Client: Which surface of my target, a bacterial CYTH domain-containing protein, does this nanobody cover?

Target: MAVEIERKFLVVGDDWRDGAVPSRIRQAYLVRDPGRSVRVRDEDGRITLTIKGPGTDPQGRSRSEYEYELPAADADGLFALCEPGMIDKTRHRVDVAGRTWEVDEFHGRLAPLVLAEVELDDADADVVLPHWAGREVTGEPAYTNGALSRRA

Starting nanobody: EVQLVESGGGVVQPGGSLRLSCAASGFTFSDNGMHWVRQAPGKGPEWVSSISPNSGTILYADSVKGRFTISRDNSKNTLYLQMNSLRPEDTALYYCARTNYIRRPGRPSRYLLEYSSQGTLVTVSS

A model of the two together, with the target as the first chain:
Amino acid sequence: MAVEIERKFLVVGDDWRDGAVPSRIRQAYLVRDPGRSVRVRDEDGRITLTIKGPGTDPQGRSRSEYEYELPAADADGLFALCEPGMIDKTRHRVDVAGRTWEVDEFHGRLAPLVLAEVELDDADADVVLPHWAGREVTGEPAYTNGALSRRA
Amino acid sequence: EVQLVESGGGVVQPGGSLRLSCAASGFTFSDNGMHWVRQAPGKGPEWVSSISPNSGTILYADSVKGRFTISRDNSKNTLYLQMNSLRPEDTALYYCARTNYIRRPGRPSRYLLEYSSQGTLVTVSS
């Protein structure tokens, strides 16, 4: 069973932009049920299908995750089957103390939201927080990508 | 074997232009996003620009917008960077890189940039 362990933060300031490498993401959901989701993502032309299961940690820091690459030719057809609520964001990858952080800058209806995530090897791992990592929102339902896709 | 070989660097005066090339081999170039990254003396790497496999998504660092143009020719397996209105702060060793997504069993693919080994030097000085 695949397990994704991550922590999520609101972001303060712009210092995270130094040294970051951006990619453009559009994504939408075929399924957004309690406990599982099926997502189509286009990241710089790489099309993936991601199935996420229920969380495995009471604090919401880990979830089962399965990812499959899809033919680029299928992207438009798959997005047309998705629920309304396309997420359009720029993901900035930046190294902090030996860990890669993903800082998502949301566009369109979700602007000006900026969220940072860091993937961990262990749910109990200590992580050095950069100064731009603000309030932790790990496990808060309002800040899941599924919830964000439904935000008006 | 993945190889990325840059050319086109040199010495120019401020306001001048250079065109960098990156010849790619050992992988399916048309399937990969490509990038330019530079490293000025005494500084860490700085991302400059990215281009998607079909050129449908192009991104620039704020420091180069309006002056640099990234492009690619998938029939020639070549990435380009046209650099106009060059400034002394553009002096750096320029590397091309490809996006690599490293498959991990049961986990999300790991995003990684794979850089050329040598780079090409651009010096902007009066």

Consultant: A largely acidic stretch of strands and loops. With each chain numbered sequentially, the binder's Trp47, Leu59 and Leu113 cover target Val21 to Ser23, while its long CDR3 loop reaches target Arg46, Glu65, Glu67, Arg93 and Glu119. All structures and binding outcomes here are computed predictions, not measurements. Each mutant is compared with the template, meaning the best design so far.

Client: Tell me whether Arg107 to Lys, Pro108 to Asn and Ser109 to Lys leave the nanobody binding the target better or worse than the template.

Consultant: Far worse, by prediction. In the template, Arg107 forms a salt bridge with target Glu119, Pro108 rests against target Glu65, and Ser109 hydrogen-bonds to target Arg46 and Glu67. The mutant cannot be placed reliably, and no single edit can be blamed.

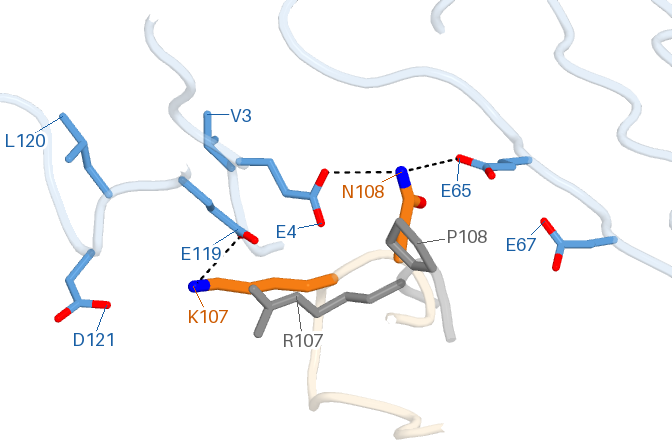
Arg107 to Lys and Pro108 to Asn near target Glu65 and Glu119, with old side chains gray, new ones orange and target residues blue. These views use one predicted model apiece and draw its polar contacts as dashes; the text counts only contacts that most of the models share.

Client: Would Pro108 to Arg make a stronger or weaker candidate?

Consultant: Stronger, the prediction suggests, so it becomes the template. Proline merely leans on target Glu65, whereas arginine forms salt bridges with target Glu4, Glu6, Glu102, Glu117 and Glu119. Reaching this acidic cluster apparently outweighs repulsion from the target's nearby Arg91.

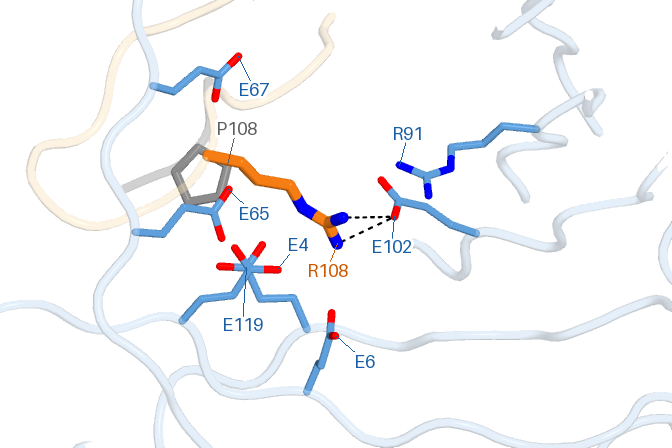
Pro108 to Arg among target Glu4, Glu6, Arg91, Glu102 and Glu119.

Client: Does Ser109 to Gln sacrifice binding strength?

Consultant: Yes, predicted strength drops. Glutamine keeps serine's hydrogen bonds to target Arg46 and Glu67. However, binder Arg107 trades its salt bridge with target Asp121 for contact with target Ala2, and binder Arg108 loses its bridges to target Glu4 and Glu117. The longer side chain may shift the loop.

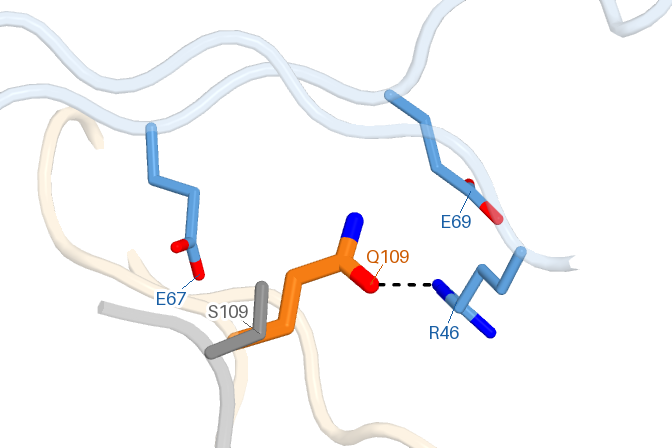
Ser109 to Gln beside target Arg46 and Glu67.

Client: Is binding enhanced by Ser50 to Gly, Pro105 to Ser and Ser109 to Gly?

Consultant: No, modelled binding is greatly diminished. Binder positions 50 and 105 lose only faint contacts, but Gly109 gives up the hydrogen bonds to target Arg46 and Glu67, and binder Arg108 loses its bridge to target Glu4. Gains elsewhere, including a bond from binder Tyr101 to target Glu67, do not compensate.

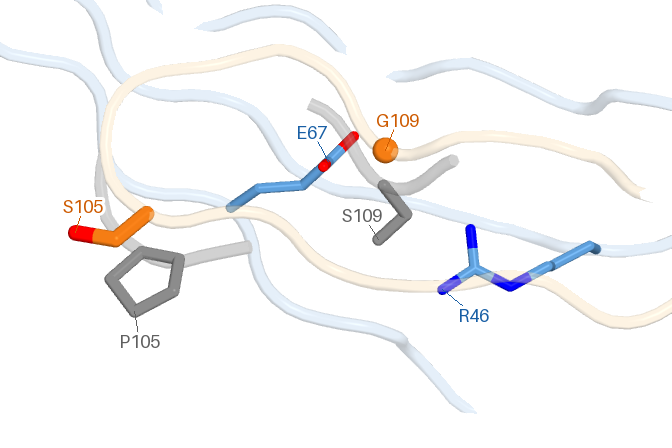
Ser109 to Gly and Pro105 to Ser, with target Arg46 and Glu67.

Client: Rate Pro105 to Gly, Arg108 to Lys and Tyr111 to Phe as positive, negative or null for affinity.

Consultant: Strongly negative, as predicted affinity goes. Phe111 keeps tyrosine's contact with target Arg93, and Gly105 loses only a graze of target Ala2. Lys108, though, settles against target Glu65 without arginine's salt bridges. Charge alone may not replace arginine's broad, hydrogen-bonding tip, although that edit is not isolated.

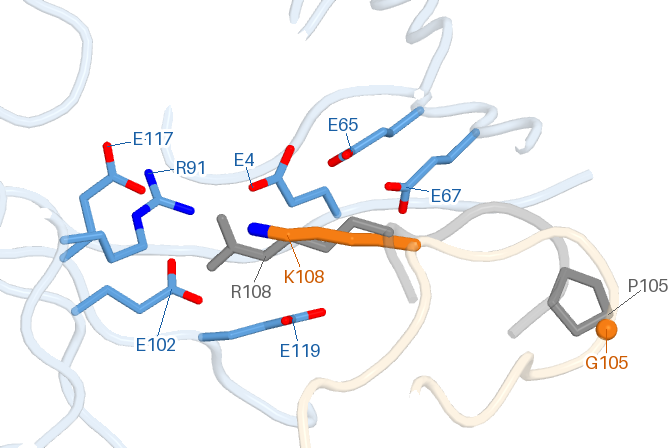
Arg108 to Lys and Pro105 to Gly, with target Glu4, Glu65 and Arg91.

Client: Do Tyr101 to Phe, Tyr111 to Phe and Leu113 to Gly leave the nanobody binding better or worse than the template?

Consultant: Much worse in the prediction, with no dependable binding arrangement. The original residues lie against target Arg46, Arg93 and Val21, respectively. Losing the tyrosine hydroxyls or leucine's hydrophobic contact could each matter.

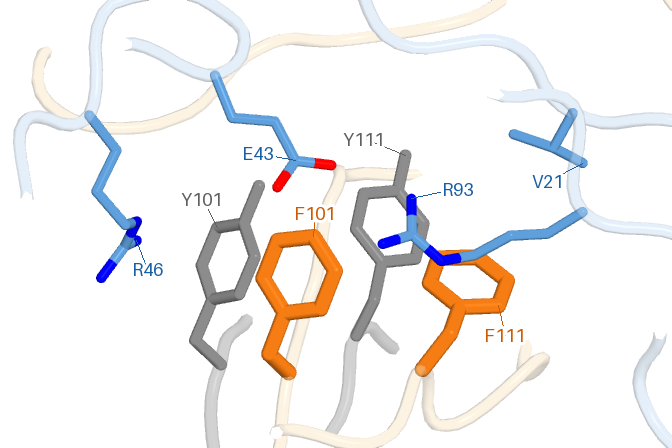
Tyr111 to Phe and Tyr101 to Phe near target Arg46 and Arg93.

Client: Would Gly106 to Ser be a stronger or weaker candidate?

Consultant: Far weaker, according to the model. Glycine skims target Ala2, Val3, Glu4 and Glu65, while serine only brushes target Met1. Such light contacts do not explain the drop. Perhaps the loop needs a backbone shape that glycine adopts most easily.

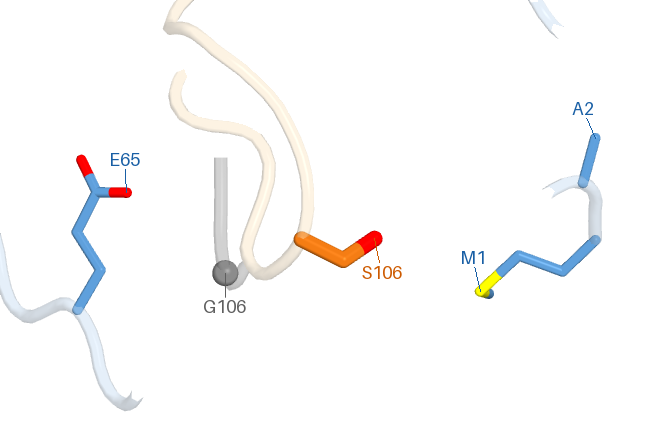
Gly106 to Ser near target Met1, Ala2 and Glu65.

Client: Does Ser50 to Leu cost binding strength?

Consultant: No, predicted strength improves, and Leu50 joins Arg108 in the template. Serine hardly reaches target Pro22, whereas leucine sits against target Asp44. The larger nonpolar side chain plausibly fills spare room at the interface.

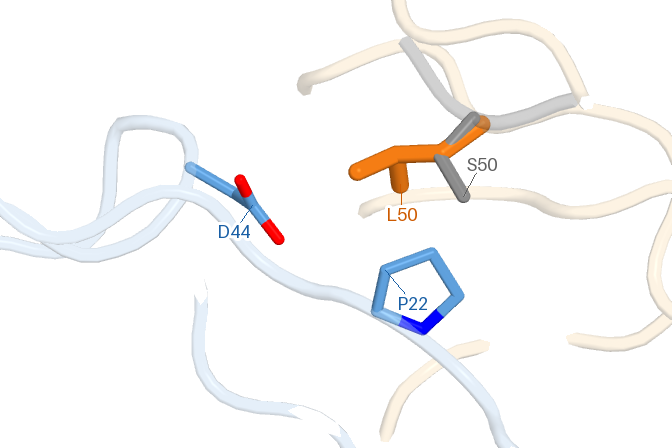
Ser50 to Leu with target Pro22 and Asp44.

Client: Is binding enhanced by Pro53 to Trp?

Consultant: No, it is predicted to diminish. Proline only grazes target Asp44, while tryptophan lies against target Gly45 and Ala72 and hydrogen-bonds to that glycine's backbone. The added contacts leave the decline unexplained.

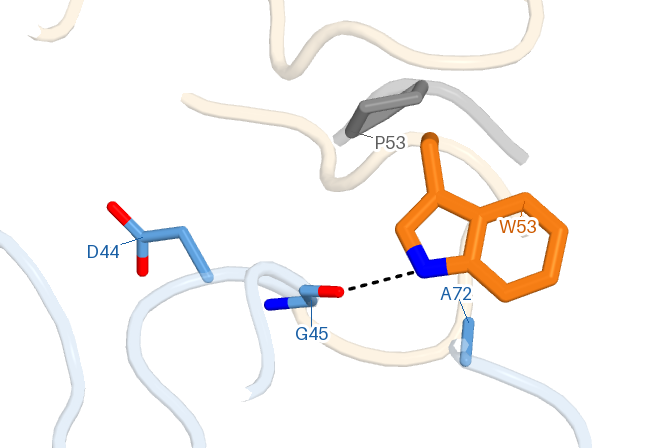
Pro53 to Trp beside target Asp44, Gly45 and Ala72.

Client: How do you rate Leu50 to Tyr, Ser109 to Trp and Tyr111 to Ser for affinity?

Consultant: Very negative, most likely, with no trustworthy complex predicted. The edits alter the residues that touch target Asp44, hydrogen-bond to target Glu67 and rest on target Arg93. The new rings may crowd the interface, while Ser111 may leave a gap.

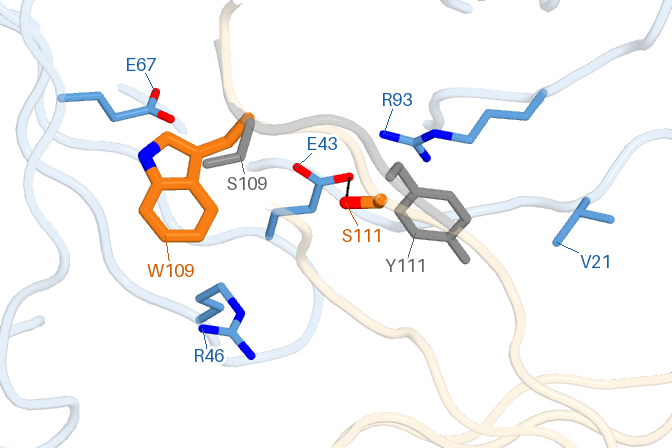
Tyr111 to Ser and Ser109 to Trp near target Arg46, Glu67 and Arg93.

Client: Tell me whether Gly33 to Asn, Pro53 to Trp and Asn100 to Arg leave the nanobody binding the target better or worse than the template.

Consultant: Better, by prediction, and all three enter the template. Asn33 hydrogen-bonds to the backbone of target Asp44, where glycine has no lasting contact. Trp53 again engages target Gly45 and Ala72, and binder position 100 has no stable contact before or after. Binder Arg108 gains packing against target Glu102, while binder Ser109 loses its backbone bond to target Glu67. Since Trp53 alone is unfavorable, its companions appear to matter, but their shares are unknown.

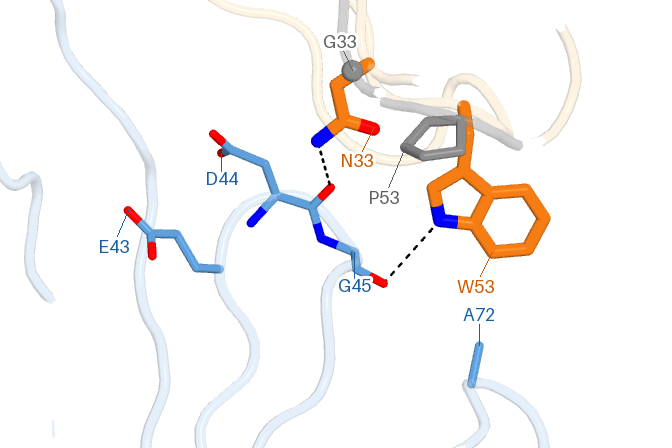
Pro53 to Trp and Gly33 to Asn beside target Asp44, Gly45 and Ala72.

Client: Would Asn33 to Gln, Trp53 to Asp and Arg103 to Tyr give a stronger or weaker candidate?

Consultant: Much weaker, it seems from the model. Gln33 touches target Asp44 but lacks asparagine's hydrogen bond. Asp53 loses tryptophan's hold on target Gly45 and Ala72, and Tyr103 loses arginine's bond to the backbone of target Glu67. Together, these bonds to the target's backbone probably matter.

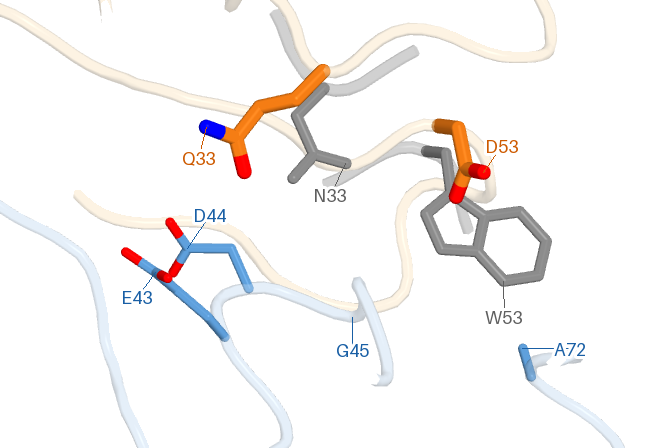
Trp53 to Asp and Asn33 to Gln beside target Asp44, Gly45 and Ala72.

Client: Do His35 to Met, Leu50 to Asn and Leu59 to Glu sacrifice strength?

Consultant: Yes, a large loss is predicted, and the mutant finds no convincing placement. In the template, His35 brushes target Val21, Leu50 meets target Asp44, and Leu59 covers target Pro22 and Ser23. Polar replacements for both leucines probably undermine that packing.

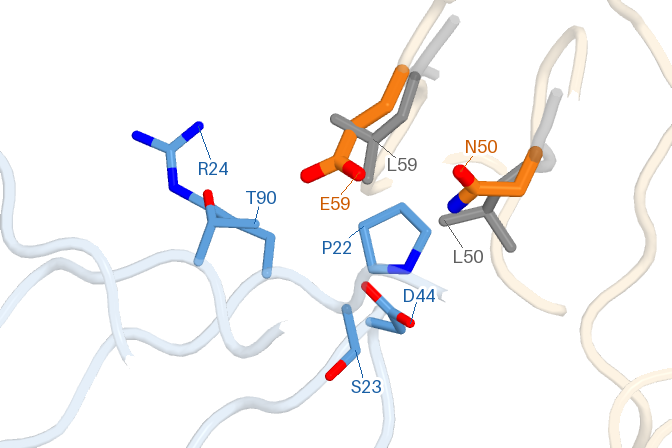
Leu59 to Glu and Leu50 to Asn near target Pro22, Ser23 and Asp44.

Client: Is binding enhanced by Asn33 to Arg, Trp53 to Ser and Arg108 to His?

Consultant: No, expected binding falls sharply. Arg33 loses the hydrogen bond to target Asp44 and brings positive charge against target Arg46. Ser53 loses tryptophan's contacts. His108, shorter and mostly neutral, forms none of arginine's salt bridges. Any of these could contribute.

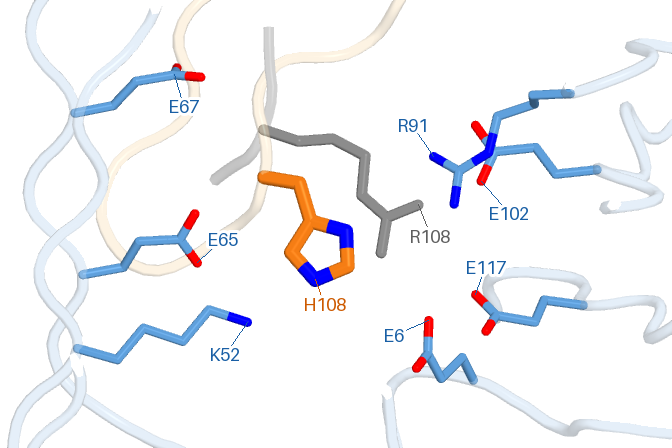
Arg108 to His among target Glu6, Lys52, Glu65 and Glu102.

Client: Rate Thr57 to Asn, Leu59 to Gln and Gly106 to Phe for affinity.

Consultant: Heavily negative, the prediction says. Asn57 turns packing against target Asp44 into a hydrogen bond, and Phe106 replaces glycine's light touches with packing against target Ala2 and Tyr66. But Gln59 lets go of target Pro22 and Ser23, and binder Arg108 loses its backbone bond to target Glu4 and its packing against target Glu102. Replacing glycine may again distort the loop.

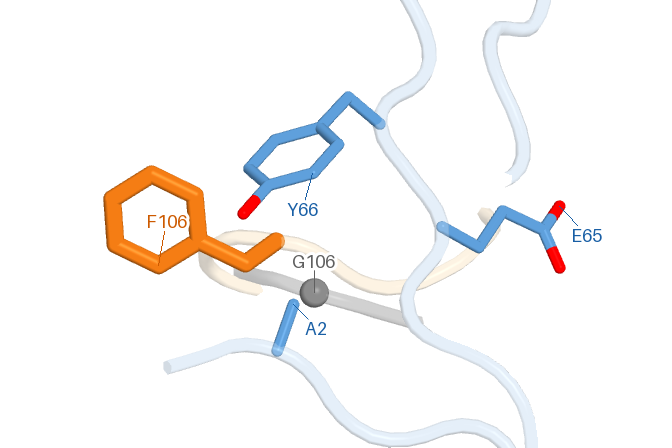
Gly106 to Phe near target Ala2, Glu65 and Tyr66.

Client: With Ser52 to Arg, Arg108 to Met and Ser109 to Met, does the nanobody bind better or worse than the template?

Consultant: Far worse as modelled, with no reliable fit. Methionines cannot reproduce Arg108's salt bridges or Ser109's hydrogen bond to target Glu67. Arg52 also adds bulk where serine just reaches target Asp44.

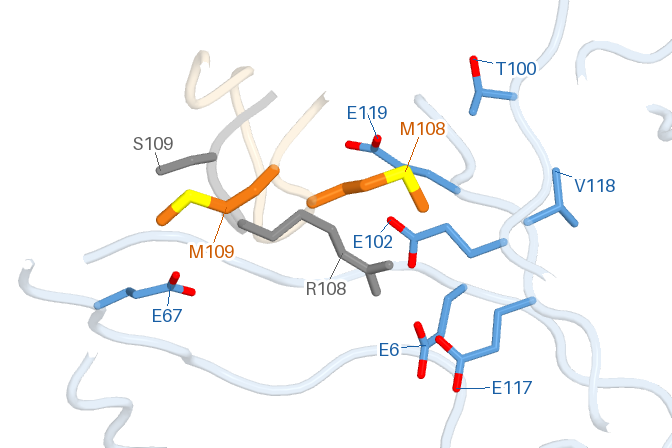
Arg108 to Met and Ser109 to Met near target Glu6, Glu67, Glu102 and Glu117.

Client: Which design is best overall?

Consultant: The one combining Pro108 to Arg, Ser50 to Leu, Gly33 to Asn, Pro53 to Trp and Asn100 to Arg. Its interface is confidently modelled, and its predicted binding is far better than the starting nanobody's.

Final nanobody: EVQLVESGGGVVQPGGSLRLSCAASGFTFSDNNMHWVRQAPGKGPEWVSLISWNSGTILYADSVKGRFTISRDNSKNTLYLQMNSLRPEDTALYYCARTRYIRRPGRRSRYLLEYSSQGTLVTVSS

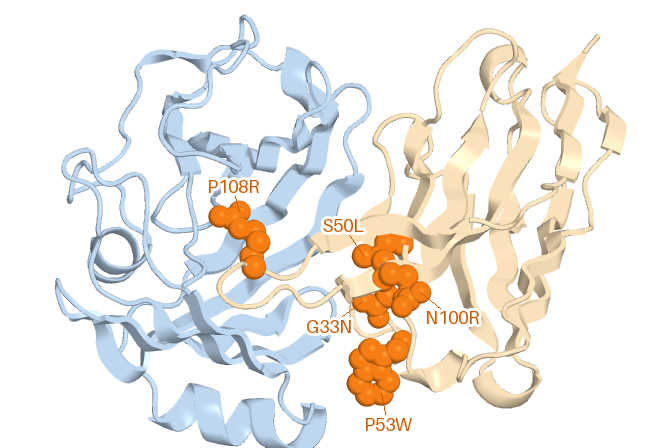
The final complex, with the target pale blue, the binder pale orange and side chains that differ from the start as orange spheres.

Client: What does this target want from a binder?

Consultant: The predictions favor arginine at binder position 108, reaching target Glu4, Glu6, Glu102 and Glu117, alongside binder Arg104 and Arg107 pairing with target Glu119. They favor keeping that loop's Gly106 and its small, hydrogen-bonding Ser109.

Elsewhere, they favor leucine at binder position 50 against target Asp44. Binder Asn33 and Trp53, which bond to the target's backbone, are supported only as a set with Arg100. Binder Trp47, Leu59 and Leu113 supply hydrophobic packing around target Val21 and Pro22, and binder Tyr101 and Tyr111 lie against target arginines, though none of these is tested alone.

The predictions argue against replacing binder Gly106 or enlarging Ser109 and, from combined edits only, against replacing Arg108 or making the interface leucines polar.